# Heavy- and Light-Chain Mutations in an Antibody Fv Against a LprI N-Terminal Domain-Containing Protein

## Target and starting design

A tryptophan dominated the target surface examined here, set among helices that also carry arginines, a second tryptophan and small hydrophobic residues. The target was the lysozyme inhibitor LprI N-terminal domain-containing protein from *Hypericibacter adhaerens*; the binder was an antibody Fv with a heavy and a light chain.

Target sequence: MLAAVLAGATFARAEAGSSERDQQYAAWRDTYYGANVIEYCGLVSEEVKDGFRRKVRFLRAWSELPPAIEWRIRVWAAVRADYQYLDHSLGGHRIWCESDGLTAVRSFLAFRERELAKEAGE

Starting design: VH: EVQLVESGGGVVQPGGSLRLSCAASGFTLSGQFMHWVRQAPGKGLEWVSVILALGSYKYYADSVKGRFSISRDDSKNSLYLQMNSLRTEDTALYYCAKDTYWRVDSNGRLLFAIDVWGQGTTVTVSS VL: QSVLTQPPSASGTPGQRVTISCSGSSSNFEGYYINWYQQLPGTAPKLLIYSNNKRPSGVPDRFSGSKSGTSASLAISGLQSEDEADYYCAAFENNVLIVFGGGTKLTVL

Modelled complex:
Amino acid sequence: MLAAVLAGATFARAEAGSSERDQQYAAWRDTYYGANVIEYCGLVSEEVKDGFRRKVRFLRAWSELPPAIEWRIRVWAAVRADYQYLDHSLGGHRIWCESDGLTAVRSFLAFRERELAKEAGE
Amino acid sequence: EVQLVESGGGVVQPGGSLRLSCAASGFTLSGQFMHWVRQAPGKGLEWVSVILALGSYKYYADSVKGRFSISRDDSKNSLYLQMNSLRTEDTALYYCAKDTYWRVDSNGRLLFAIDVWGQGTTVTVSS
Amino acid sequence: QSVLTQPPSASGTPGQRVTISCSGSSSNFEGYYINWYQQLPGTAPKLLIYSNNKRPSGVPDRFSGSKSGTSASLAISGLQSEDEADYYCAAFENNVLIVFGGGTKLTVL
Repeated sequence: MLAAVLAGATFARAEAGSSERDQQYAAWRDTYYGANVIEYCGLVSEEVKDGFRRKVRFLRAWSELPPAIEWRIRVWAAVRADYQYLDHSLGGHRIWCESDGLTAVRSFLAFRERELAKEAGE
Repeated sequence: EVQLVESGGGVVQPGGSLRLSCAASGFTLSGQFMHWVRQAPGKGLEWVSVILALGSYKYYADSVKGRFSISRDDSKNSLYLQMNSLRTEDTALYYCAKDTYWRVDSNGRLLFAIDVWGQGTTVTVSS
Repeated sequence: QSVLTQPPSASGTPGQRVTISCSGSSSNFEGYYINWYQQLPGTAPKLLIYSNNKRPSGVPDRFSGSKSGTSASLAISGLQSEDEADYYCAAFENNVLIVFGGGTKLTVL
């Protein structure tokens, strides 16, 4: 137990603690990346913006990342959106918008709907 | 042949403004990450600013944030640095530079690797 | 002030191997990609090493980079008189997009 915990816990606990931190980072990255893709694809709406703002508010309460780390993730999301946009030649932007763009729209709208339902059922 | 040529340096008093230009040749500026890096006399390198490939995102060192503005004109294949509210500590040789190796790796880490540099243009801020 | 620390100077004789260190003051140093630049007197910097240990086309294989823990190293084997230059490490850093080390002046004796 103890020896296996120390050896496996070094890798497994680092991965487990890293896994929760990785989930928090991924949620932040996906949120900012999705917002950037929606902007490039012209998929912005008031409901989508509301969903995005609600998601950021939730992430801040849930993860409480230091401002320097959140800033780094925002830079990452900007670079990723530029990279993905440039990787799609003329015409390929439509496919990207219909995949990553619509995924982001659905994610923000679903999050918004879930929060509105909670508010209604207090 | 890939080249970057800076211009627009000069002598200016504190509080003044100056606009640097960087003409690119041998490659298309559009789609490239472009940087400004400076070097004070007898000192080391200091990163100043970057404009990302699509031009929508710009980042600045804290020492120049709010005073300097990076921009580009892809139709003229040129990069610019507008410098306002200049201070004596802004005195330096200013390099225009290109980043060929920018990417996001599979672990989500950023790689910025400036590889092509101009010869620089000198800015002197003195009273 | 640089968050990447380099010795201010280094020296070696022709044919020898010299190493130049770069250490981070940030707890996040292990997650950074380290680049190395050579600046010959009176010239613009030149990229020698990117992504810790990769060489751009045209850089001799006697230049090599490594990174371990909170330290990175540039190694120059078969030292030549034309290697006399200033050498800078650089990284992407929290709250600062790109940071350079203070530089190391290499003298070839």

That tryptophan is target W76. Its surroundings include R29, W71, R72, V75 and V79, with N36, Y40 and D82 also on the surface. Residues are numbered sequentially along each chain. All structures and binding effects reported here were computed, and however plausible they look, none was measured.

The starting design was the first incumbent. Its placement on the target could not be modelled reliably, so its contacts were unknown. Each trial was compared with the incumbent of the moment.

## Trial 1: heavy W102S + heavy L110N

W102S + L110N, both in CDR-H3, appeared detrimental to predicted binding, and the incumbent stayed. The mutations replaced a large aromatic and an aliphatic side chain with small or polar ones. Neither design had a reliable modelled placement, so no contact could account for the result.

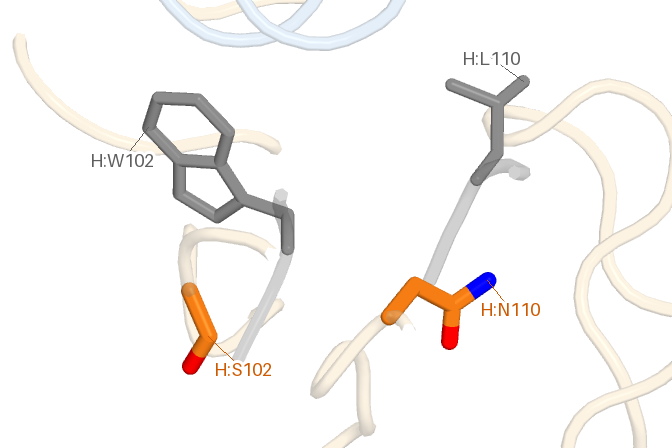
Heavy W102S + L110N, old side chains in gray and new ones in orange, with the old binder laid onto the new pose and no target residue (blue elsewhere) close enough to be drawn. Throughout, dashed lines are the polar contacts of just the one model drawn; some don't hold up in repeat predictions, and the text doesn't count them.

## Trial 2: heavy F112Y + light N94S

Incorporating F112Y (CDR-H3) and N94S (CDR-L3) was predicted to reduce affinity, so neither was kept. F112Y added a hydroxyl to an aromatic ring, while N94S shortened a polar side chain. The two were not separated, and without a dependable pose the cause remained open.

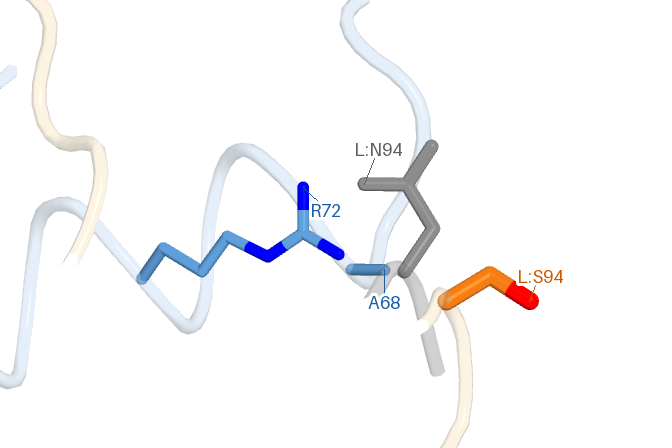
Light N94S near target A68 and R72, with the old binder laid onto the new pose.

## Trial 3: heavy Y59R + heavy F112Y

Per the model, Y59R (CDR-H2) + F112Y (CDR-H3) probably impaired recognition of the target, and the incumbent was unchanged. Y59R exchanged an aromatic side chain for a positively charged one. Again no contacts were resolved before or after, so the loss could not be assigned to either mutation.

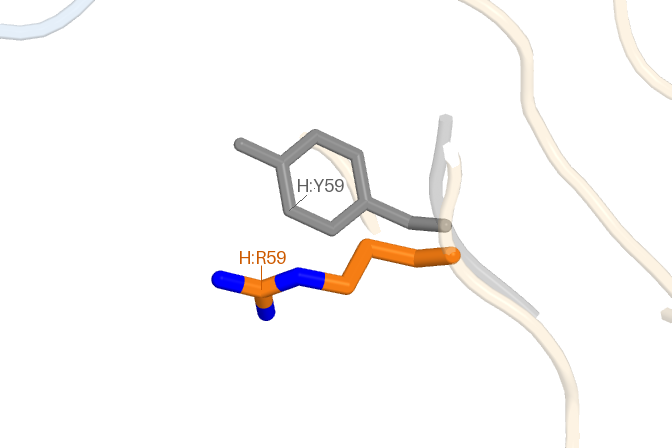
Heavy Y59R, with the old binder laid onto the new pose and no target residue close enough to be drawn.

## Trial 4: heavy G108D

Put simply, G108D in CDR-H3 was predicted to make this binder stick to the target more tightly, and it became the incumbent. The contacts of G108 were unknown. D108 lay against target R29 and W76, formed a salt bridge with R29, and made a hydrogen bond to W76 through its backbone. Glycine has no side chain, so the gain probably came from having one that could reach this pair.

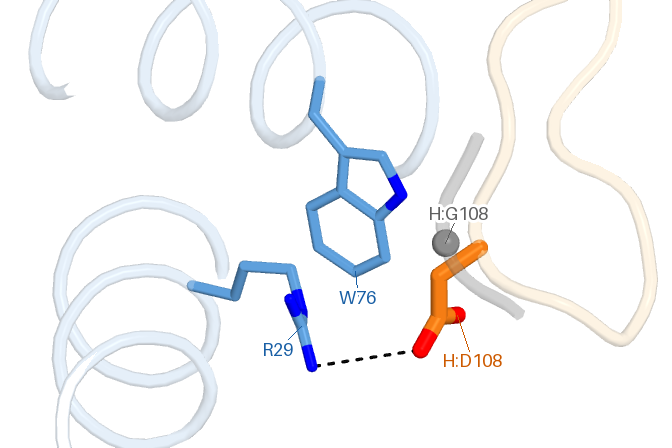
Heavy G108D beside target R29 and W76.

## Trial 5: heavy L110F

L110F in CDR-H3 appeared detrimental to predicted binding and was dropped. L110 had rested on target V75, W76 and V79; F110 touched R72, V75 and W76 instead, and the whole pose shifted. Heavy V104 gained Y83, but heavy F33 lost V79 and heavy W102 lost both Y83 and L86. The bulkier ring probably did not fit the space leucine had filled.

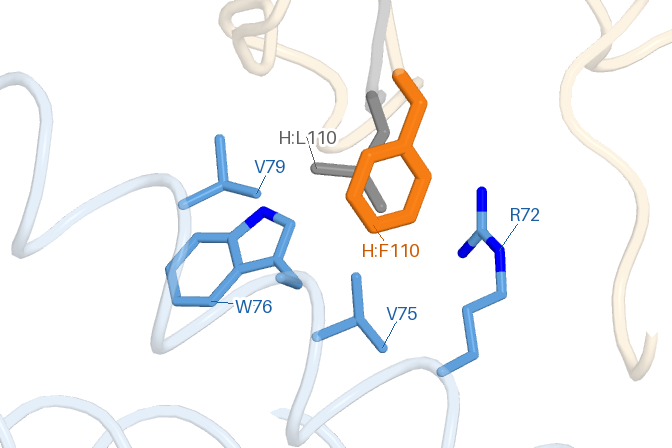
Heavy L110F among target R72, V75, W76 and V79.

## Trial 6: heavy L52R

Incorporating L52R in CDR-H2 was predicted to reduce affinity, and L52 was retained. L52 had packed against target A78 and V79. R52 kept A78, lost V79, and gained a salt bridge with D82 along with hydrogen bonds to N36, Y40 and the backbone of A78. Elsewhere, heavy A53 lost its backbone hydrogen bond to D82, heavy Y57 its hydrogen bond to N36, and light L97 its contact with V75. These losses may have outweighed the new polar contacts, though the contacts alone do not settle it.

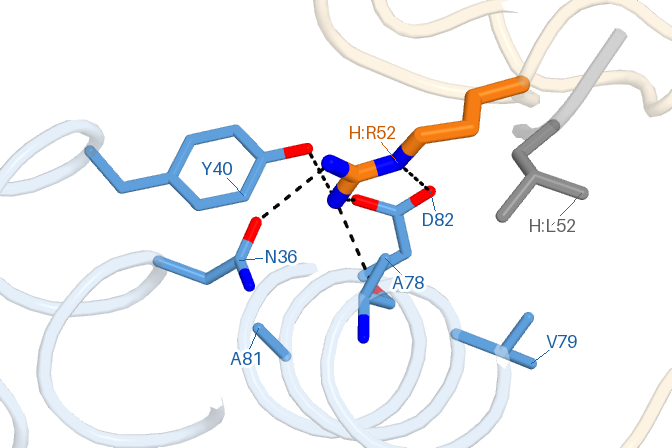
Heavy L52R with target N36, Y40, A78, V79, A81 and D82.

## Trial 7: light L97N

Per the model, L97N in CDR-L3 probably impaired recognition of the target severely, and the incumbent held. L97 had sat on target W71 and V75, whereas the N97 variant had no reliable placement. A polar amide was probably a poor substitute for a hydrophobic side chain beside tryptophan and valine.

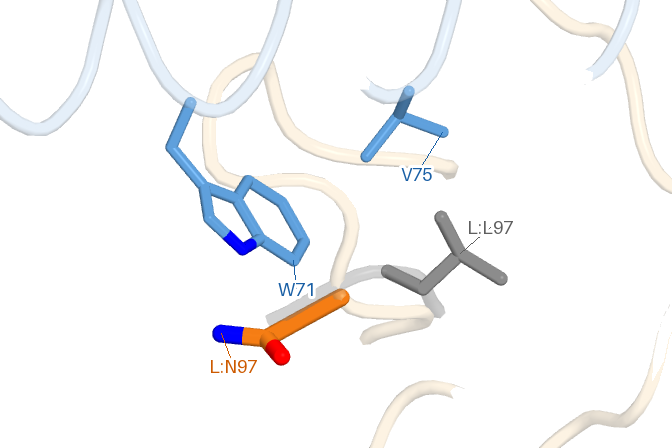
Light L97N near target W71 and V75, with the variant laid onto the earlier design's pose.

## Trial 8: light L97F

Put simply, L97F in CDR-L3 was predicted to make this binder stick to the target far more tightly, and it joined G108D in the incumbent. F97 touched the same target residues as L97, W71 and V75. Heavy S56 also gained contact with Y40, and light N94 with R72. A larger, aromatic yet still hydrophobic side chain probably suited the tryptophan better.

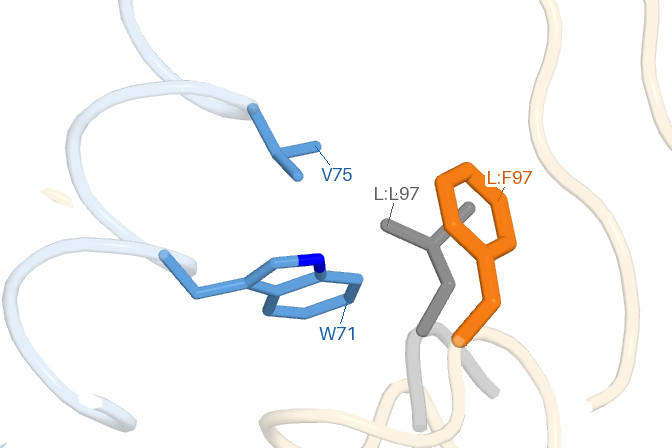
Light L97F against target W71 and V75.

## Trial 9: heavy L110D + light G31P

L110D (CDR-H3) + G31P (CDR-L1) appeared strongly detrimental to predicted binding, and neither was kept. L110 had covered target V75, W76 and V79, while G31 only grazed R72. The variant had no reliable pose. Placing a negative charge among hydrophobic residues is a likely contributor, but the share due to G31P is unknown.

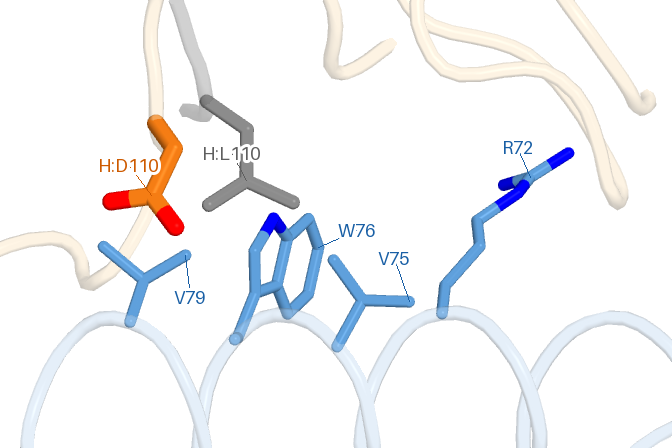
Heavy L110D with target R72, V75, W76 and V79.

## Trial 10: heavy F112I

Incorporating F112I in CDR-H3 was predicted to reduce affinity, and F112 stayed. F112 had packed against target V79; I112 held no steady target contact. Heavy Y59 gained W71, heavy R103 gained Y83, and heavy D108 gained a salt bridge with R80, but heavy A53 lost its packing on D82 and light F97 lost W71. Isoleucine, smaller and without a ring, probably could not replace phenylalanine here.

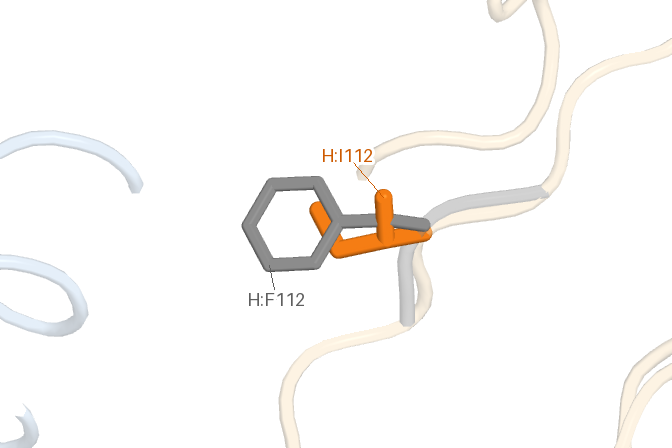
Heavy F112I, with the old binder laid onto the new pose and no target residue close enough to be drawn.

## Trial 11: heavy L110V

Per the model, L110V in CDR-H3 probably impaired recognition of the target, leaving the incumbent in place. V110 still met target W76 and V79 but no longer V75, and heavy S56 lost Y40. Valine is hydrophobic but shorter than leucine, which probably explains the reduced coverage.

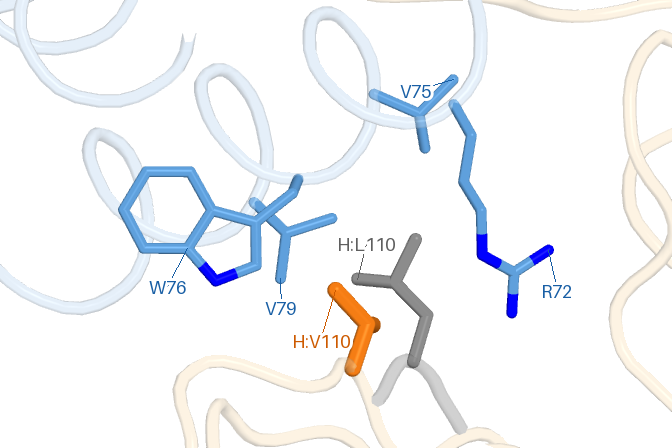
Heavy L110V with target R72, V75, W76 and V79.

## Trial 12: heavy Y57F

Put simply, Y57F in CDR-H2 was predicted to make this binder stick to the target far less tightly, so Y57 remained. Y57 had hydrogen-bonded to target N36 and packed against N36, Y40 and A78. F57 lay on V75 and A78 only. Heavy F33 gained D82, and heavy Y59 exchanged V75 for packing and a hydrogen bond with W71. Removing the hydroxyl probably cost the polar link to N36.

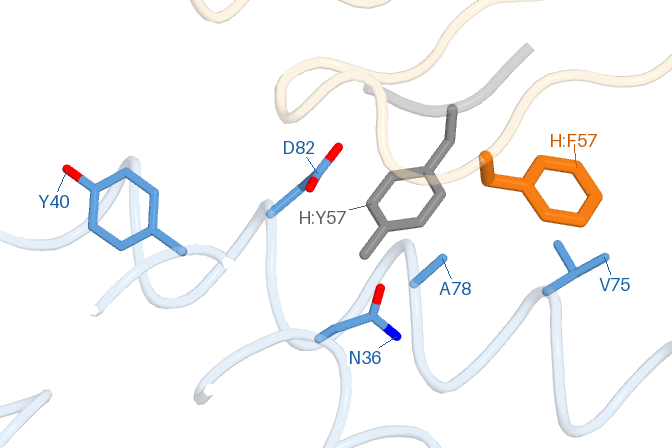
Heavy Y57F with target N36, Y40, V75, A78 and D82.

## Trial 13: heavy D108F + heavy L110S

D108F + L110S, both in CDR-H3, appeared strongly detrimental to predicted binding, and both were rejected. D108 had rested on target W76, and L110 on V75, W76 and V79; the variant had no reliable placement. Swapping leucine for a small polar serine probably weakened the hydrophobic contact, but the effect of D108F could not be isolated.

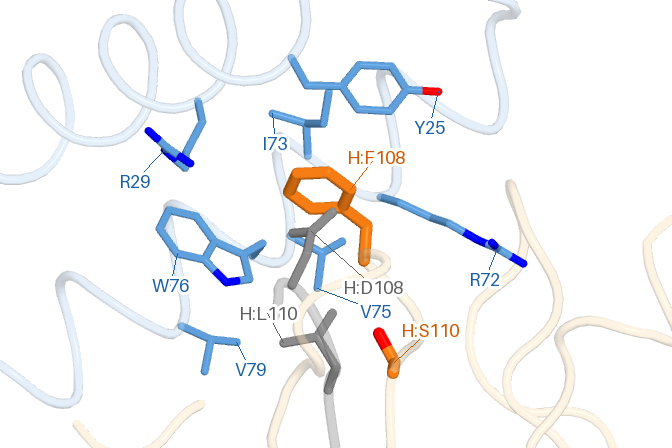
Heavy D108F + L110S with target Y25, R29, R72, I73, V75, W76 and V79.

## Trial 14: heavy F112D + light F97Y

Incorporating F112D (CDR-H3) and F97Y (CDR-L3) was predicted to reduce affinity greatly, and the incumbent was kept. F112 had touched target V79, and F97 had touched W71 and V75; neither replacement had a reliable pose. A charge facing valine is an unlikely fit, yet this pairing left the two effects entangled.

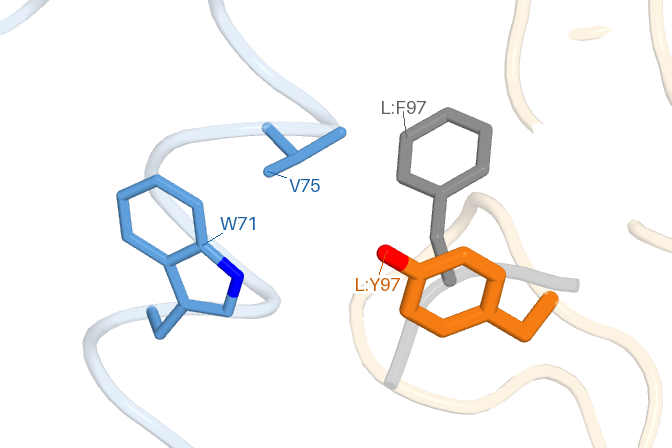
Light F97Y with target W71 and V75.

## Trial 15: heavy Y57H + heavy V104I

Per the model, Y57H (CDR-H2) + V104I (CDR-H3) probably enhanced recognition of the target, and both entered the incumbent. H57 kept the hydrogen bond to target N36 and the contact with A78, but gave up packing on N36 and Y40. I104 touched W76, V79 and R80, just as V104 had. Histidine's ability to hydrogen-bond probably made it tolerable at 57; which mutation brought the gain is unresolved.

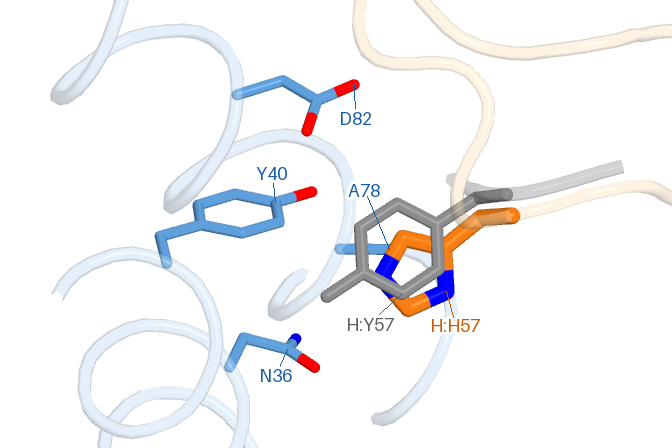
Heavy Y57H with target N36, Y40, A78 and D82.

## Trial 16: heavy D108L

Put simply, D108L in CDR-H3 was predicted to make this binder stick to the target about as before, and D108 was retained. D108 had contacted target R29 and W76, with a salt bridge to R29. L108 lost that bridge but still packed against both, added I73, and formed a backbone hydrogen bond to R72. Heavy D105 gained a backbone hydrogen bond to W76. Hydrophobic contact probably compensated for the missing charge.

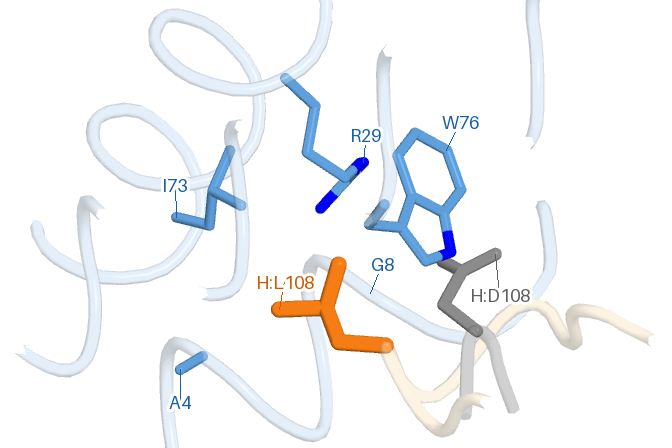
Heavy D108L with target A4, G8, R29, I73 and W76, with the old binder laid onto the new pose.

## Trial 17: light F97Y

F97Y in CDR-L3, now tested alone, appeared strongly detrimental to predicted binding, and F97 stayed. F97 had packed against target W71; Y97 moved to V75, while heavy Y59 gained W71. The added hydroxyl probably made the side chain too polar for this spot.

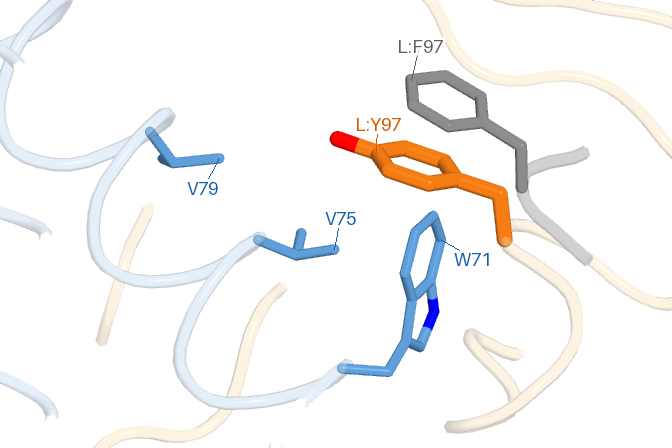
Light F97Y with target W71, V75 and V79.

## Overall best design

The best design carried heavy G108D, Y57H and V104I with light L97F, and was predicted to bind far better than the starting design.

Best design: VH: EVQLVESGGGVVQPGGSLRLSCAASGFTLSGQFMHWVRQAPGKGLEWVSVILALGSHKYYADSVKGRFSISRDDSKNSLYLQMNSLRTEDTALYYCAKDTYWRIDSNDRLLFAIDVWGQGTTVTVSS VL: QSVLTQPPSASGTPGQRVTISCSGSSSNFEGYYINWYQQLPGTAPKLLIYSNNKRPSGVPDRFSGSKSGTSASLAISGLQSEDEADYYCAAFENNVFIVFGGGTKLTVL

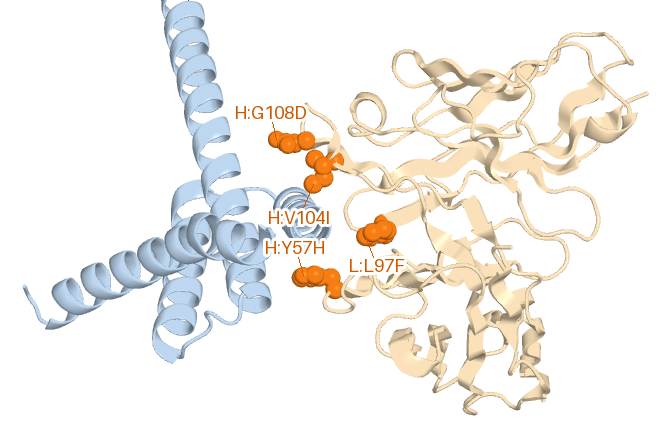
The whole final complex, with the target in pale blue, the binder in pale orange, and the side chains that differ from the start as orange spheres.

## What this target wants from a binder

The predictions favored a hydrophobic core around target W76, V75 and V79. Heavy 110 was best served by leucine: valine and phenylalanine each did worse alone, and the polar or charged replacements failed in company with other mutations. Heavy F112 also appeared worth keeping. Isoleucine alone was worse there, while tyrosine and aspartate were tested only in pairs.

Light 97, facing W71, called for phenylalanine. Leucine was weaker, and asparagine and tyrosine were each far worse, so polar groups are best avoided there.

Heavy 57 favored a side chain able to hydrogen-bond with N36. Tyrosine and histidine both did so, whereas phenylalanine did not and fared far worse. Heavy 52 preferred leucine to arginine, despite arginine's salt bridge with D82.

Heavy 108 wanted a side chain that reaches R29 and W76. Aspartate and leucine were predicted to be about equal, so charge appeared helpful but not essential. The value of isoleucine at heavy 104, and of the original residues at heavy 59, heavy 102, light 31 and light 94, remains uncertain, because each was changed only alongside another mutation.